# Residue replacements in a minibinder against type I 3-dehydroquinate dehydratase

The target was type I 3-dehydroquinate dehydratase from Clostridia.

Target sequence: MRKTFLEYDKAILTVMVQADNPDRIKELMDKSMLNGAEAFGMQFERLEPEYKKIEVYQELFAHTDKPIYVTNYRTGKNEGKSDEVLSKELLELADYGATLCDVMGDLYDRQPDEVAVSEQAIDKQIRLIDDLHNKGAEVLISSHIYTYTPAERVLEIALEHQRRGADISKIVTGADTMEQQMENLKIITLLKENLKIPFLFLAGGECHILRRIGGELGNCMYLCVHEYDELATPVQPLLKNVKAIRDNM

Starting binder sequence: MIDDDDFEELLRDLSPEDREIARRFFSSSGGPPLFELLRRLRASNDAEALSAFLEVLRDALPPDPP

Here is the predicted structure of the unmutated complex.
């Protein structure tokens, strides 16, 4: 049985296998397994449309016994798809063996802070989350803001993710100044003290400390990459670097 | 509350540059989690892990304002 994202003692070394074709995804998985990967993240919004079919999904999910976190965001190769299509595709990924499914926090009601406010949209999200749970998948709710966000609002968003039924709350804000970065260190502590679920609190912008050592400060996982290429997210740390930090704790 | 002597002991043998970087992070109210991590890394005697941590701090410094 595949281990879940809720069964780890330490922040999970989750390698984002960021590619547009299945052969490269499997190559990155193989390299990452040799270097201590504990889980994988697959971003289906990056996969070329010709590969979005059942036999490819089965091939990818069978390639490892490690937990698999999946996203199906509105961006990349998904541009132009409705949220209804994206949510249906996410349910299919759960059927084929995705371990943890990312539900966009503003699904059905697009918002700048990625937190839906329409009661109808929130009800639809909760129903989707229930459906994913009934398929045996864990659910992460994500909100990407990409600017500094004060503690009160970050906690409010995380508690709303928890209320909607998330197993994990993911919030990405920002920090461009030392003051903002140091405030984010206080915020991660506040989340650790107030949430009943695991969380992943990250920041974009000029200051990236949460991505590099957040797993030692309360985050449930490190999002990392095996190597940098044209598709790898540049702010994500290398697997070898975060593994070295974590293993010495 | 971090004891000044304990803090300076953890910075002993670091380069002047690395000491200054550490002080920037540990002088604010958000610093205690990073200080505890530094304490653990110094106790481990793993020079590569300590070097990686210091590089994380160096990379985390924002650019100077214009």
């Amino acid at each position: 049985m595949r281990k879940t994202f809720l069964e780890y003692d330490k922040a999970i070394l989750t390698v984002m296998v960021q590619a547009d074709n299945p052969d490269r995804i499997k190559e990155l998985m193989d390299k990452s397994m040799l270097n201590g990967a504990e889980a994988f993240g697959m971003q289906f919004e990056r996969l070329e449309p010709e590969y979005k079919k059942i036999e490819v999904y089965q091939e990818l999910f069978a390639h490892t016994d490690k937990p698999i976190y999946v996203t199906n965001y509105r961006t990349g190769k998904n541009e132009g798809k409705s949220d209804e299509v994206l949510s249906k595709e996410l349910l299919e990924l759960a059927d084929y063996g995705a371990t943890l499914c990312d539900v966009m926090g503003d699904l059905y009601d697009r918002q700048p802070d990625e937190v839906a406010v329409s009661e109808q949209a929130i009800d639809k999200q909760i129903r989707l989350i229930d459906d994913l749970h009934n398929k045996g998948a864990e659910v992460l709710i994500s909100s990407h803001i990409y600017t500094y966000t004060p503690a009160e609002r970050v906690l409010e968003i995380a508690l709303e993710h928890q209320r909607r039924g998330a197993d994990i709350s993911k919030i990405v804000t920002g920090a461009d100044t030392m003051e903002q970065q140091m405030e984010n260190l206080k915020i991660i502590t506040l989340l650790k003290e107030n949430l009943k679920i695991p969380f992943l609190f990250l920041a974009g912008g000029e200051c990236h400390i949460l991505r590099r050592i957040g797993g030692e400060l309360g985050n449930c996982m490190y999002l990392c990459v095996h190597e940098y290429d044209e598709l790898a997210t540049p702010v994500q740390p290398l697997l070898k670097n975060v593994k070295a930090i974590r293993d010495n704790m | 509350m971090i004891d000044d002597d304990d803090f300076e002991e953890l910075l002993r043998d670091l380069s002047p540059e690395d000491r200054e970087i550490a002080r920037r992070f540990f002088s604010s109210s958000g610093g205690p989690p990073l200080f505890e991590l530094l304490r653990r890394l110094r106790a481990s005697n793993d020079a590569e892990a300590l070097s990686a941590f210091l590089e994380v701090l160096r990379d985390a410094l924002p650019p100077d304002p214009p």

All structures and outcomes described here were predicted by computation, and none was measured in an experiment.

## Trial 1: S44N

S44N, in binder helix 3, was predicted to be tolerated, with no real gain or loss. Serine had no consistent partner, and the slightly longer asparagine only grazed target N248. Exchanging small polar residues at the rim apparently mattered little, so the starting design remained the parent sequence.

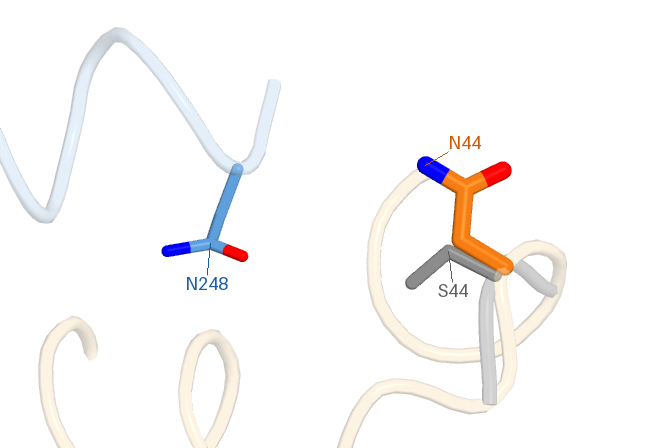
S44N near target N248, with the old side chain in gray, the new one in orange and the target in blue. The close-ups each come from a single predicted structure, whose polar contacts are dashed; the discussion ignores those that don't recur across predictions.

## Trial 2: L57T

The helix 4 replacement L57T was predicted to be damaging. Leucine made only light contact with target I209, yet the threonine variant could not be placed reliably on the target. So small a contact hardly explains the loss; leucine may also have supported the binder's own fold, and threonine is a poorer helix former. L57 stayed.

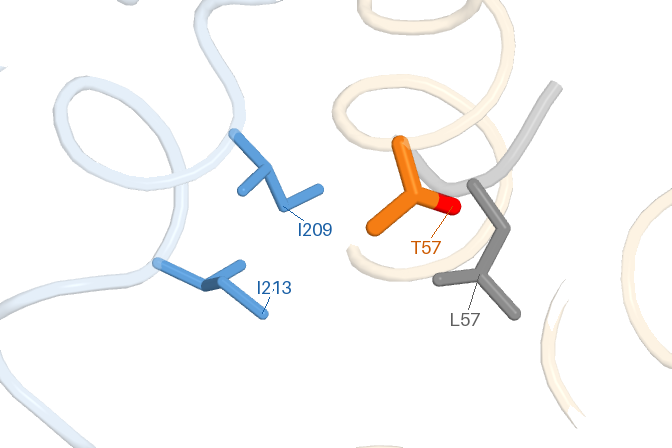
L57T beside target I209 and I213.

## Trial 3: A49V

A49V, also in helix 4, came out as damaging in the prediction. Alanine had rested against target N248, whereas valine left the binding arrangement uncertain. A larger, branched side chain may not fit where the helix approaches the target so closely. The replacement was dropped.

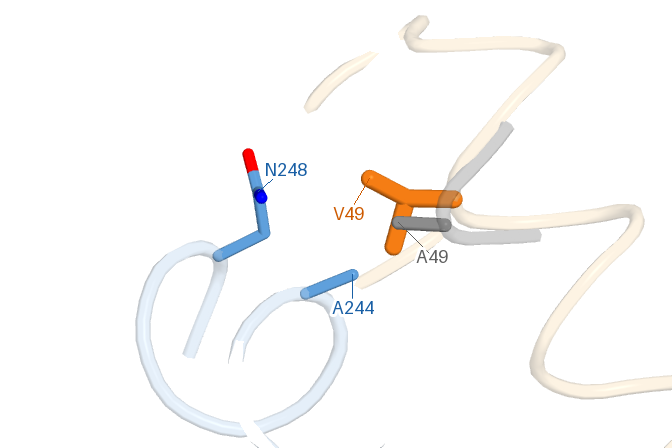
A49V with target A244 and N248.

## Trial 4: R24H/G30H/A52V

Together, R24H/G30H/A52V were predicted to be damaging and were not kept. All three original residues made glancing contacts: R24 in helix 2 with target M178, loop residue G30 with target M182, L185 and K186, and A52 in helix 4 with target I245. The variant had no dependable placement. Losing a flexible glycine could have strained the loop, but no single replacement could be blamed.

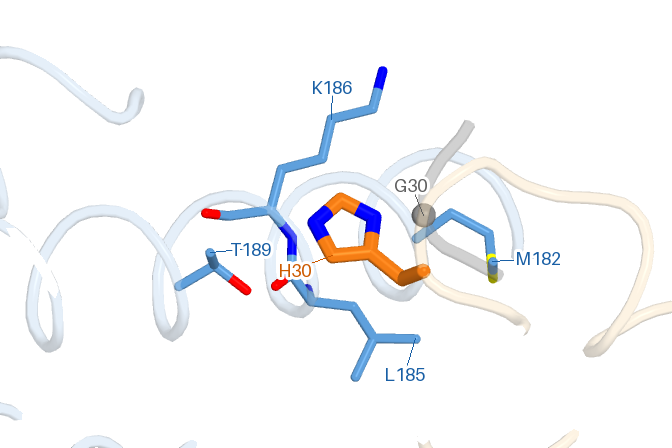
G30H with target M182, L185, K186 and T189.

## Trial 5: F53Y

Adding a hydroxyl through F53Y in helix 4 was predicted to be damaging. Both rings lay against target I213, so the contacts did not explain the difference. Plausibly, the polar hydroxyl was costly to bury in hydrophobic surroundings. The parent sequence kept phenylalanine.

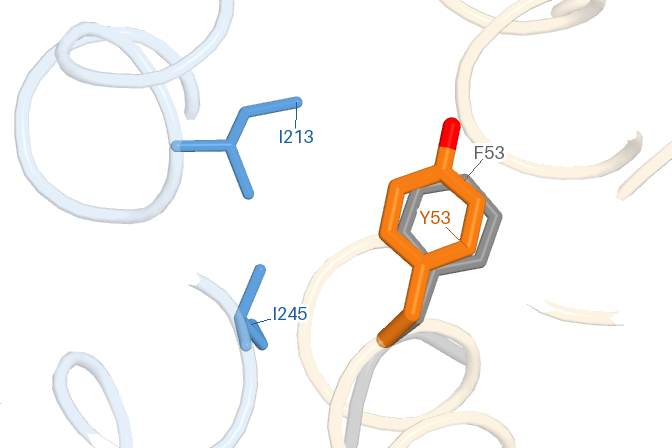
F53Y next to target I213 and I245.

## Trial 6: S29P/L37K/A49T

The prediction for S29P/L37K/A49T was severely damaging. In the parent sequence, loop residue S29 hydrogen-bonded to target K186, L37 in helix 3 sat against target I213, E216 and M249, and A49 met target N248. No credible complex emerged for the variant, which was discarded. Proline removed a hydroxyl, lysine brought charge to a largely hydrophobic patch, and threonine added branching at a close approach; any of these could have contributed.

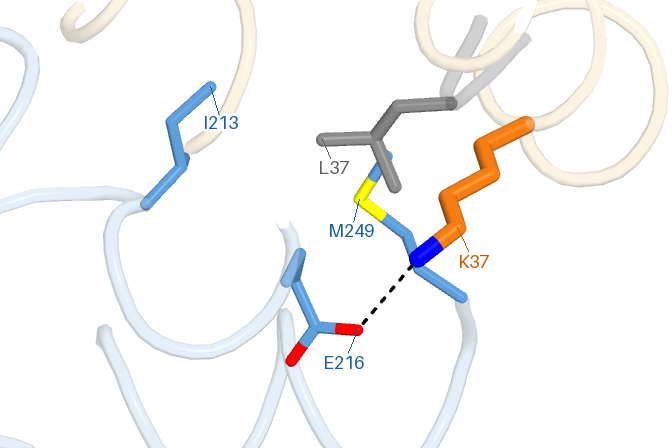
L37K with target I213, E216 and M249.

## Trial 7: L34H/L57I/A60Y

L34H/L57I/A60Y was predicted to be highly damaging and was set aside. L34 in helix 3 had covered target L185 and I209, with L57 brushing the latter. A60 in helix 4 also met target I209 and made a backbone hydrogen bond to target Q181. The new contacts could not be established. A polar histidine on a greasy surface and a bulky tyrosine in an alanine's space were both reasonable suspects.

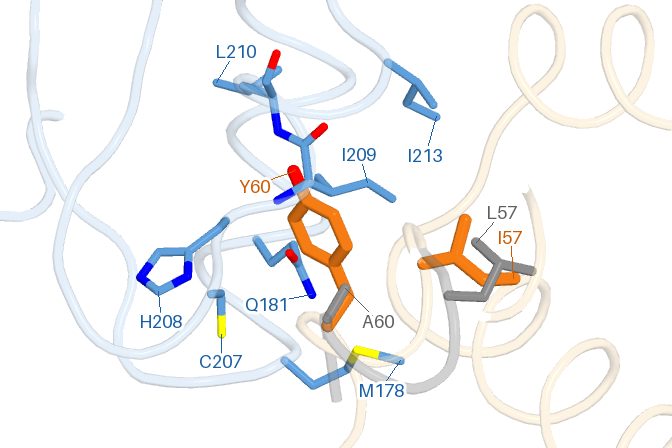
A60Y and L57I overlaid on the parent pose, with target residues including Q181, I209 and I213.

## Trial 8: F25N/A49I/L61M

Combining F25N/A49I/L61M had a strongly damaging predicted effect. F25 in helix 2 had spanned target M178, M182 and I209, while A49 adjoined target N248 and loop residue L61 skimmed target M178. The variant's position on the target was unresolved. A small amide would be a poor substitute for a ring on that hydrophobic patch, although isoleucine at 49 may also have repeated the trouble seen with valine. None was retained.

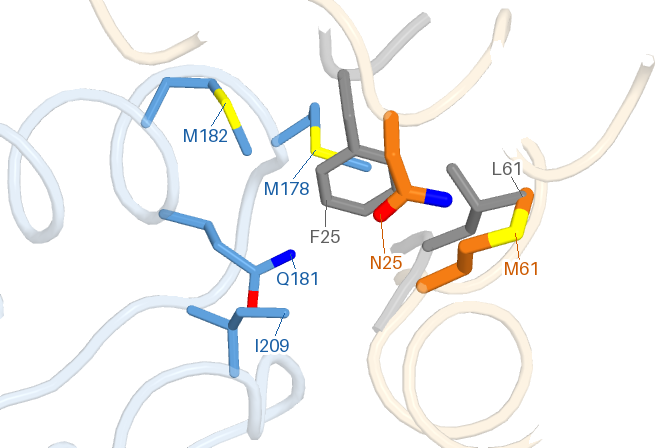
F25N and L61M with target M178, Q181, M182 and I209.

## Trial 9: F25I/L34W/A49L

F25I/L34W/A49L was predicted to be very damaging, leaving the parent sequence unchanged. F25 and L34 had shared the hydrophobic surface around target I209, and A49 had lain against target N248; the variant gave no trustworthy arrangement. Every new side chain was still hydrophobic, which suggested that size and shape mattered at one or more of these positions.

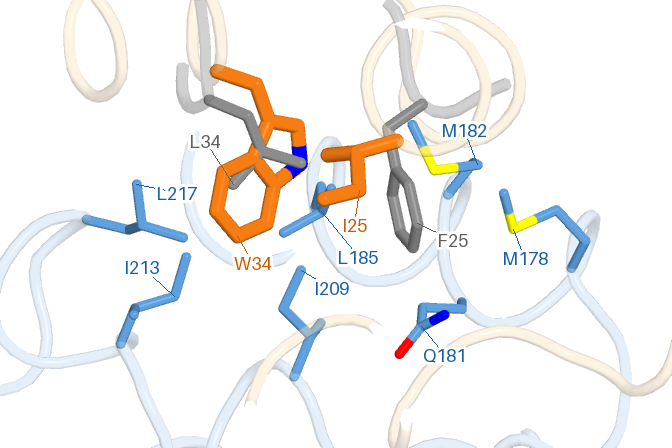
L34W and F25I overlaid on the parent pose, with target residues including M178, M182, L185 and I209.

## Trial 10: L41N

On its own, L41N in helix 3 was predicted to be severely damaging. Leucine had pressed against target M249, and with asparagine the binder could no longer be positioned with confidence. The two side chains have similar branching, but an amide is a poor partner for methionine, so this position probably needed nonpolar surface. L41 was preserved.

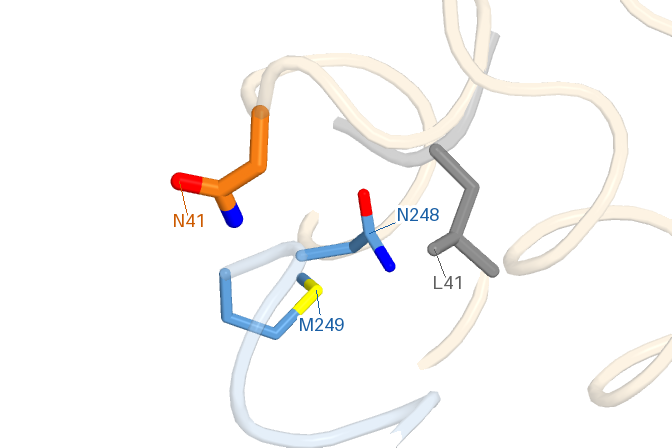
L41N overlaid on the parent pose, near target N248 and M249.

## Trial 11: R24V/G31I/S44E

A large damaging effect was predicted for R24V/G31I/S44E, which was rejected. R24 had only brushed target M178, G31 at the start of helix 3 had grazed target M182, and S44 had lacked a steady partner. Those sparse contacts did not explain why no reliable complex was found. Isoleucine might have disturbed a backbone shape that suited glycine, but it was not tested alone.

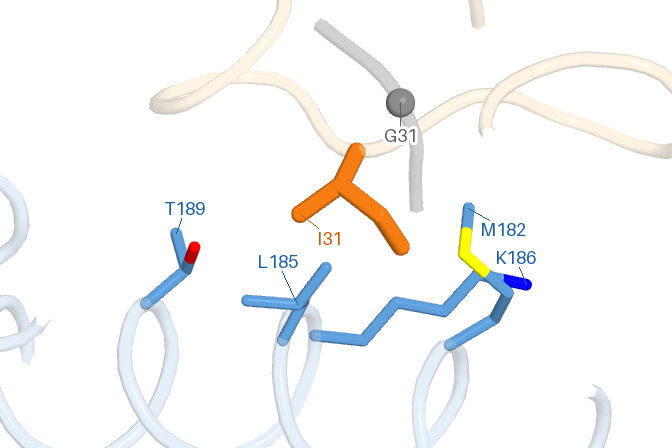
G31I with target M182, L185, K186 and T189.

## Trial 12: S28F

S28F, in the loop after helix 2, was predicted to be advantageous. Serine had reached only target M182, while phenylalanine kept that contact and extended to target M178 and E179. Flexible methionine side chains pack well against aromatic rings, so the gain probably came from covering more of the patch already engaged by binder F25. This variant became the parent sequence.

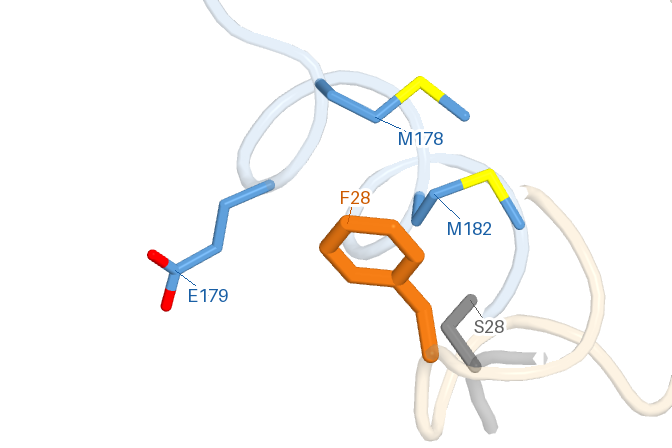
S28F with target M178, E179 and M182.

## Trial 13: D46N/A49G/P66R

The triple replacement D46N/A49G/P66R proved advantageous in the prediction, and all three were carried forward. Loop residue D46 had scarcely reached target N248, whereas N46 nestled against it and formed a hydrogen bond. Unlike aspartate, asparagine can both donate and accept such bonds, which suits an amide partner.

G49 retained only a light touch on target N248, and the terminal position 66 had no consistent contact before or after. Removing the methyl at 49 may have made room for N46, but the credit belonged to the combination.

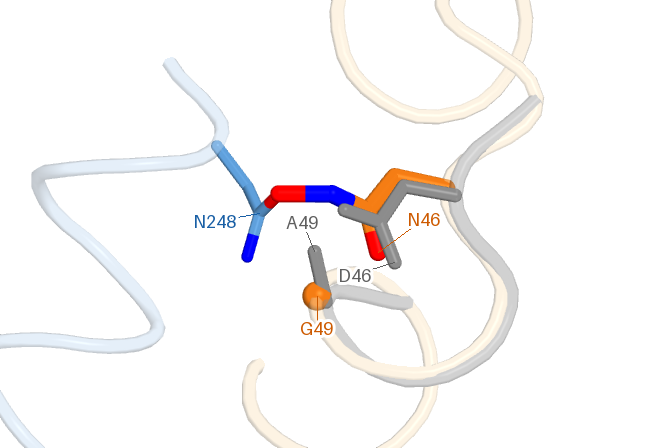
D46N and A49G around target N248.

## Trial 14: L41M/S44L/A60K

Against the new parent sequence, L41M/S44L/A60K was predicted to be highly damaging. L41 had contacted target N248 and M249, S44 had skimmed target N248, and A60 had sat against target I209 with its backbone bond to target Q181. The variant lacked a convincing placement and was dropped. Lysine, like tyrosine earlier, may have been too large for position 60, though both came with other replacements.

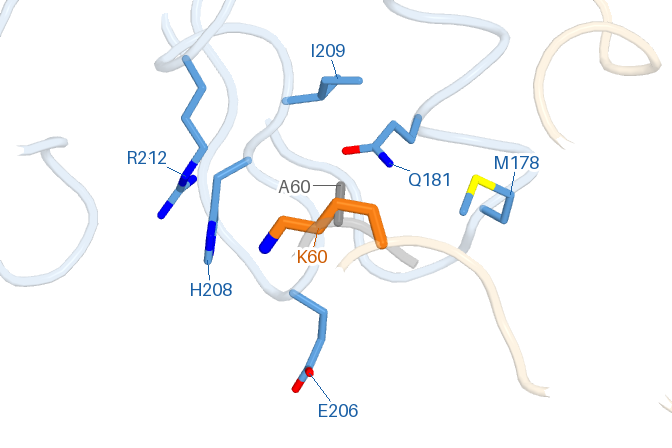
A60K among target residues including Q181, E206, I209 and R212.

## Trial 15: R24K/L57M/L61F

R24K/L57M/L61F also had a strongly damaging predicted outcome and was not adopted. L61 now leaned on target M178, while R24 and L57 made marginal contacts with target M178 and I209, respectively. The variant's contacts remained undetermined. Charge and hydrophobic character were conserved, so altered packing, perhaps within the binder itself, was a possible cause.

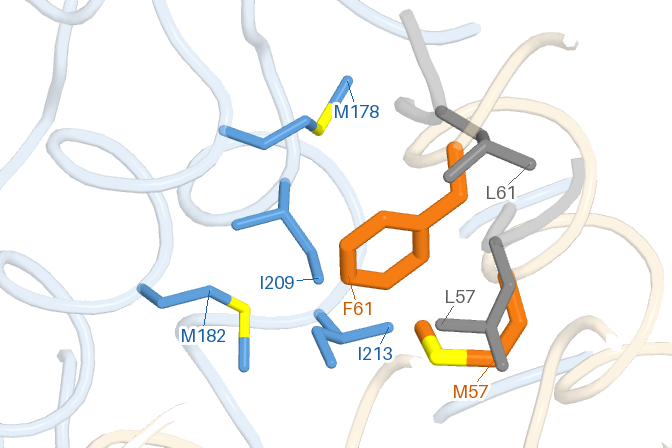
L61F and L57M with target M178, M182, I209 and I213.

## Trial 16: V56Q

V56Q in helix 4 was predicted to be tolerated, roughly matching the parent sequence. Valine had rested on target R212; glutamine hydrogen-bonded to it and also reached target I213 and I245. Elsewhere, binder L34 gained contact with target I213 and binder D59 with target R212. However, binder F25 and L34 lost their packing against target I209, as did binder L37 against target I213. Gains and losses seemingly cancelled, and V56 stayed.

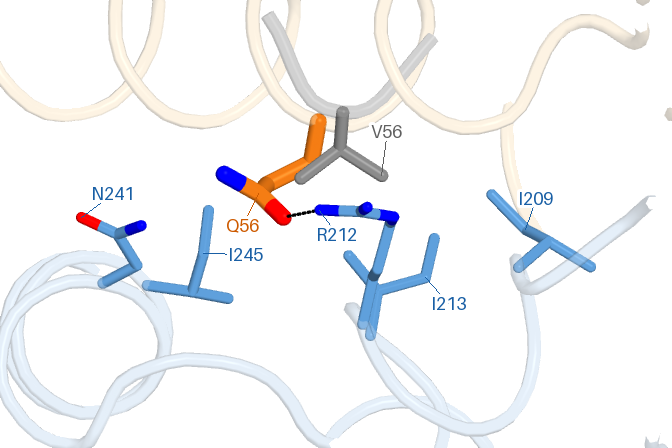
V56Q with target I209, R212, I213, N241 and I245.

## Trial 17: L37I

An advantageous effect was predicted for L37I in helix 3. Isoleucine kept leucine's contacts with target I213 and M249 but no longer lay against target E216, and binder N46 gained a hydrogen bond to the backbone of target N248. Branching nearer the main chain may have fitted the hydrophobic patch better and let the neighboring region settle. I37 entered the parent sequence.

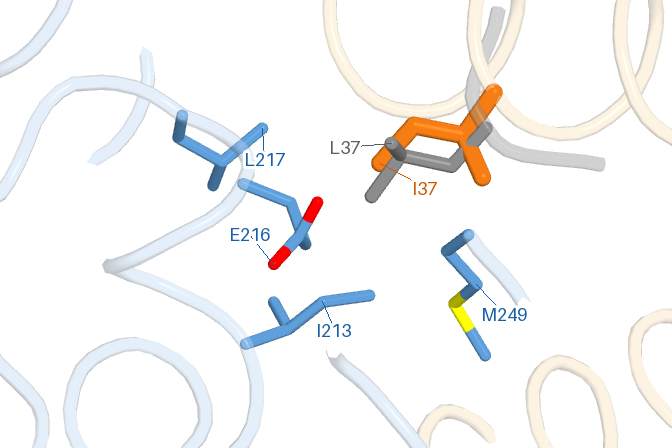
L37I with target I213, E216, L217 and M249.

## Trial 18: D5E/S44N/D59E

D5E/S44N/D59E was predicted to be tolerated but neutral, and was not carried forward. Position 5 in helix 1 and position 44 had no persistent target contact in either form. In helix 4, D59 had only grazed target R212 in this parent sequence, while the longer E59 formed a salt bridge with it. Binder V56 lost its packing against that arginine, which may have offset any benefit.

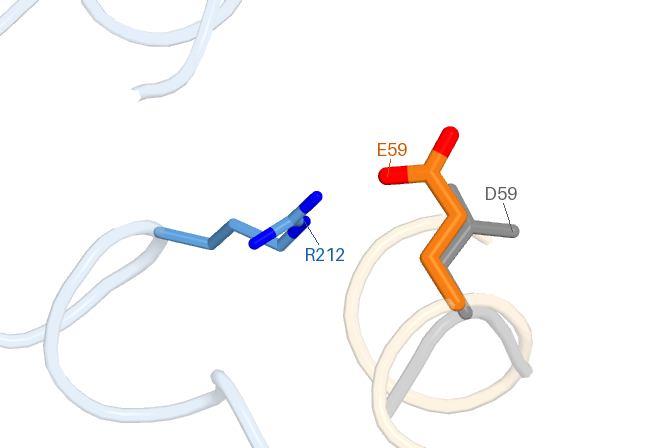
D59E beside target R212.

## The final design

The best design came from trial 17 and carried S28F/L37I/D46N/A49G/P66R. It was predicted to be far better than the start, with a confidently modelled interface.

Final binder sequence: MIDDDDFEELLRDLSPEDREIARRFFSFSGGPPLFEILRRLRASNNAEGLSAFLEVLRDALPPDPR

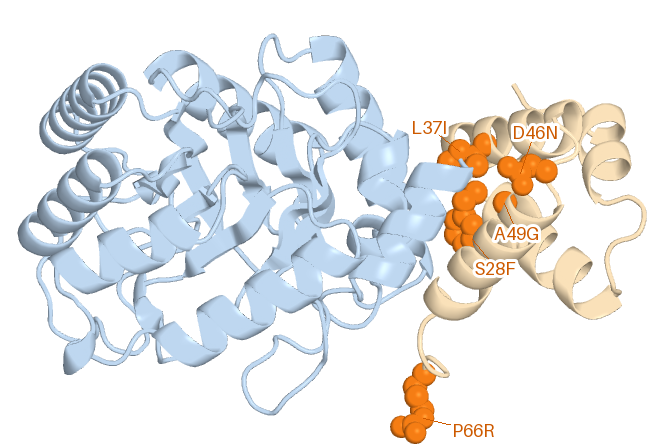
The final complex, with the target in pale blue, the binder in pale orange and the side chains that differ from the start as orange spheres.

## What this target wants from a binder

The predictions favored closely fitted hydrophobic side chains on two adjoining target patches. On the first, binder F25 and F28 supplied aromatic rings for target M178 and M182, while L34 covered target L185 and I209. On the second, binder I37, L41 and F53 engaged the surface formed by target I213 and M249. Single replacements supported phenylalanine at 28 and 53, isoleucine at 37, and leucine at 41 and at the more peripheral 57.

Around these patches, the favored design kept hydrogen bonds from binder S29 to target K186 and from N46 to the target N248 backbone, plus the backbone bond between A60 and target Q181. Binder V56 lay against target R212, I213 and I245, and the L61, P62 and P63 stretch ran along target M178, C207 and E206. Small residues were preferred at binder position 49 and, on weaker evidence from combined replacements, at 30, 31 and 60.

The predictions argued against polar groups at the hydrophobic positions 41, 53 and 57, against extra bulk at close approaches, and against treating hydrophobic residues as interchangeable. Adding a hydrogen bond or salt bridge to target R212 brought no net predicted gain when packing was lost alongside it.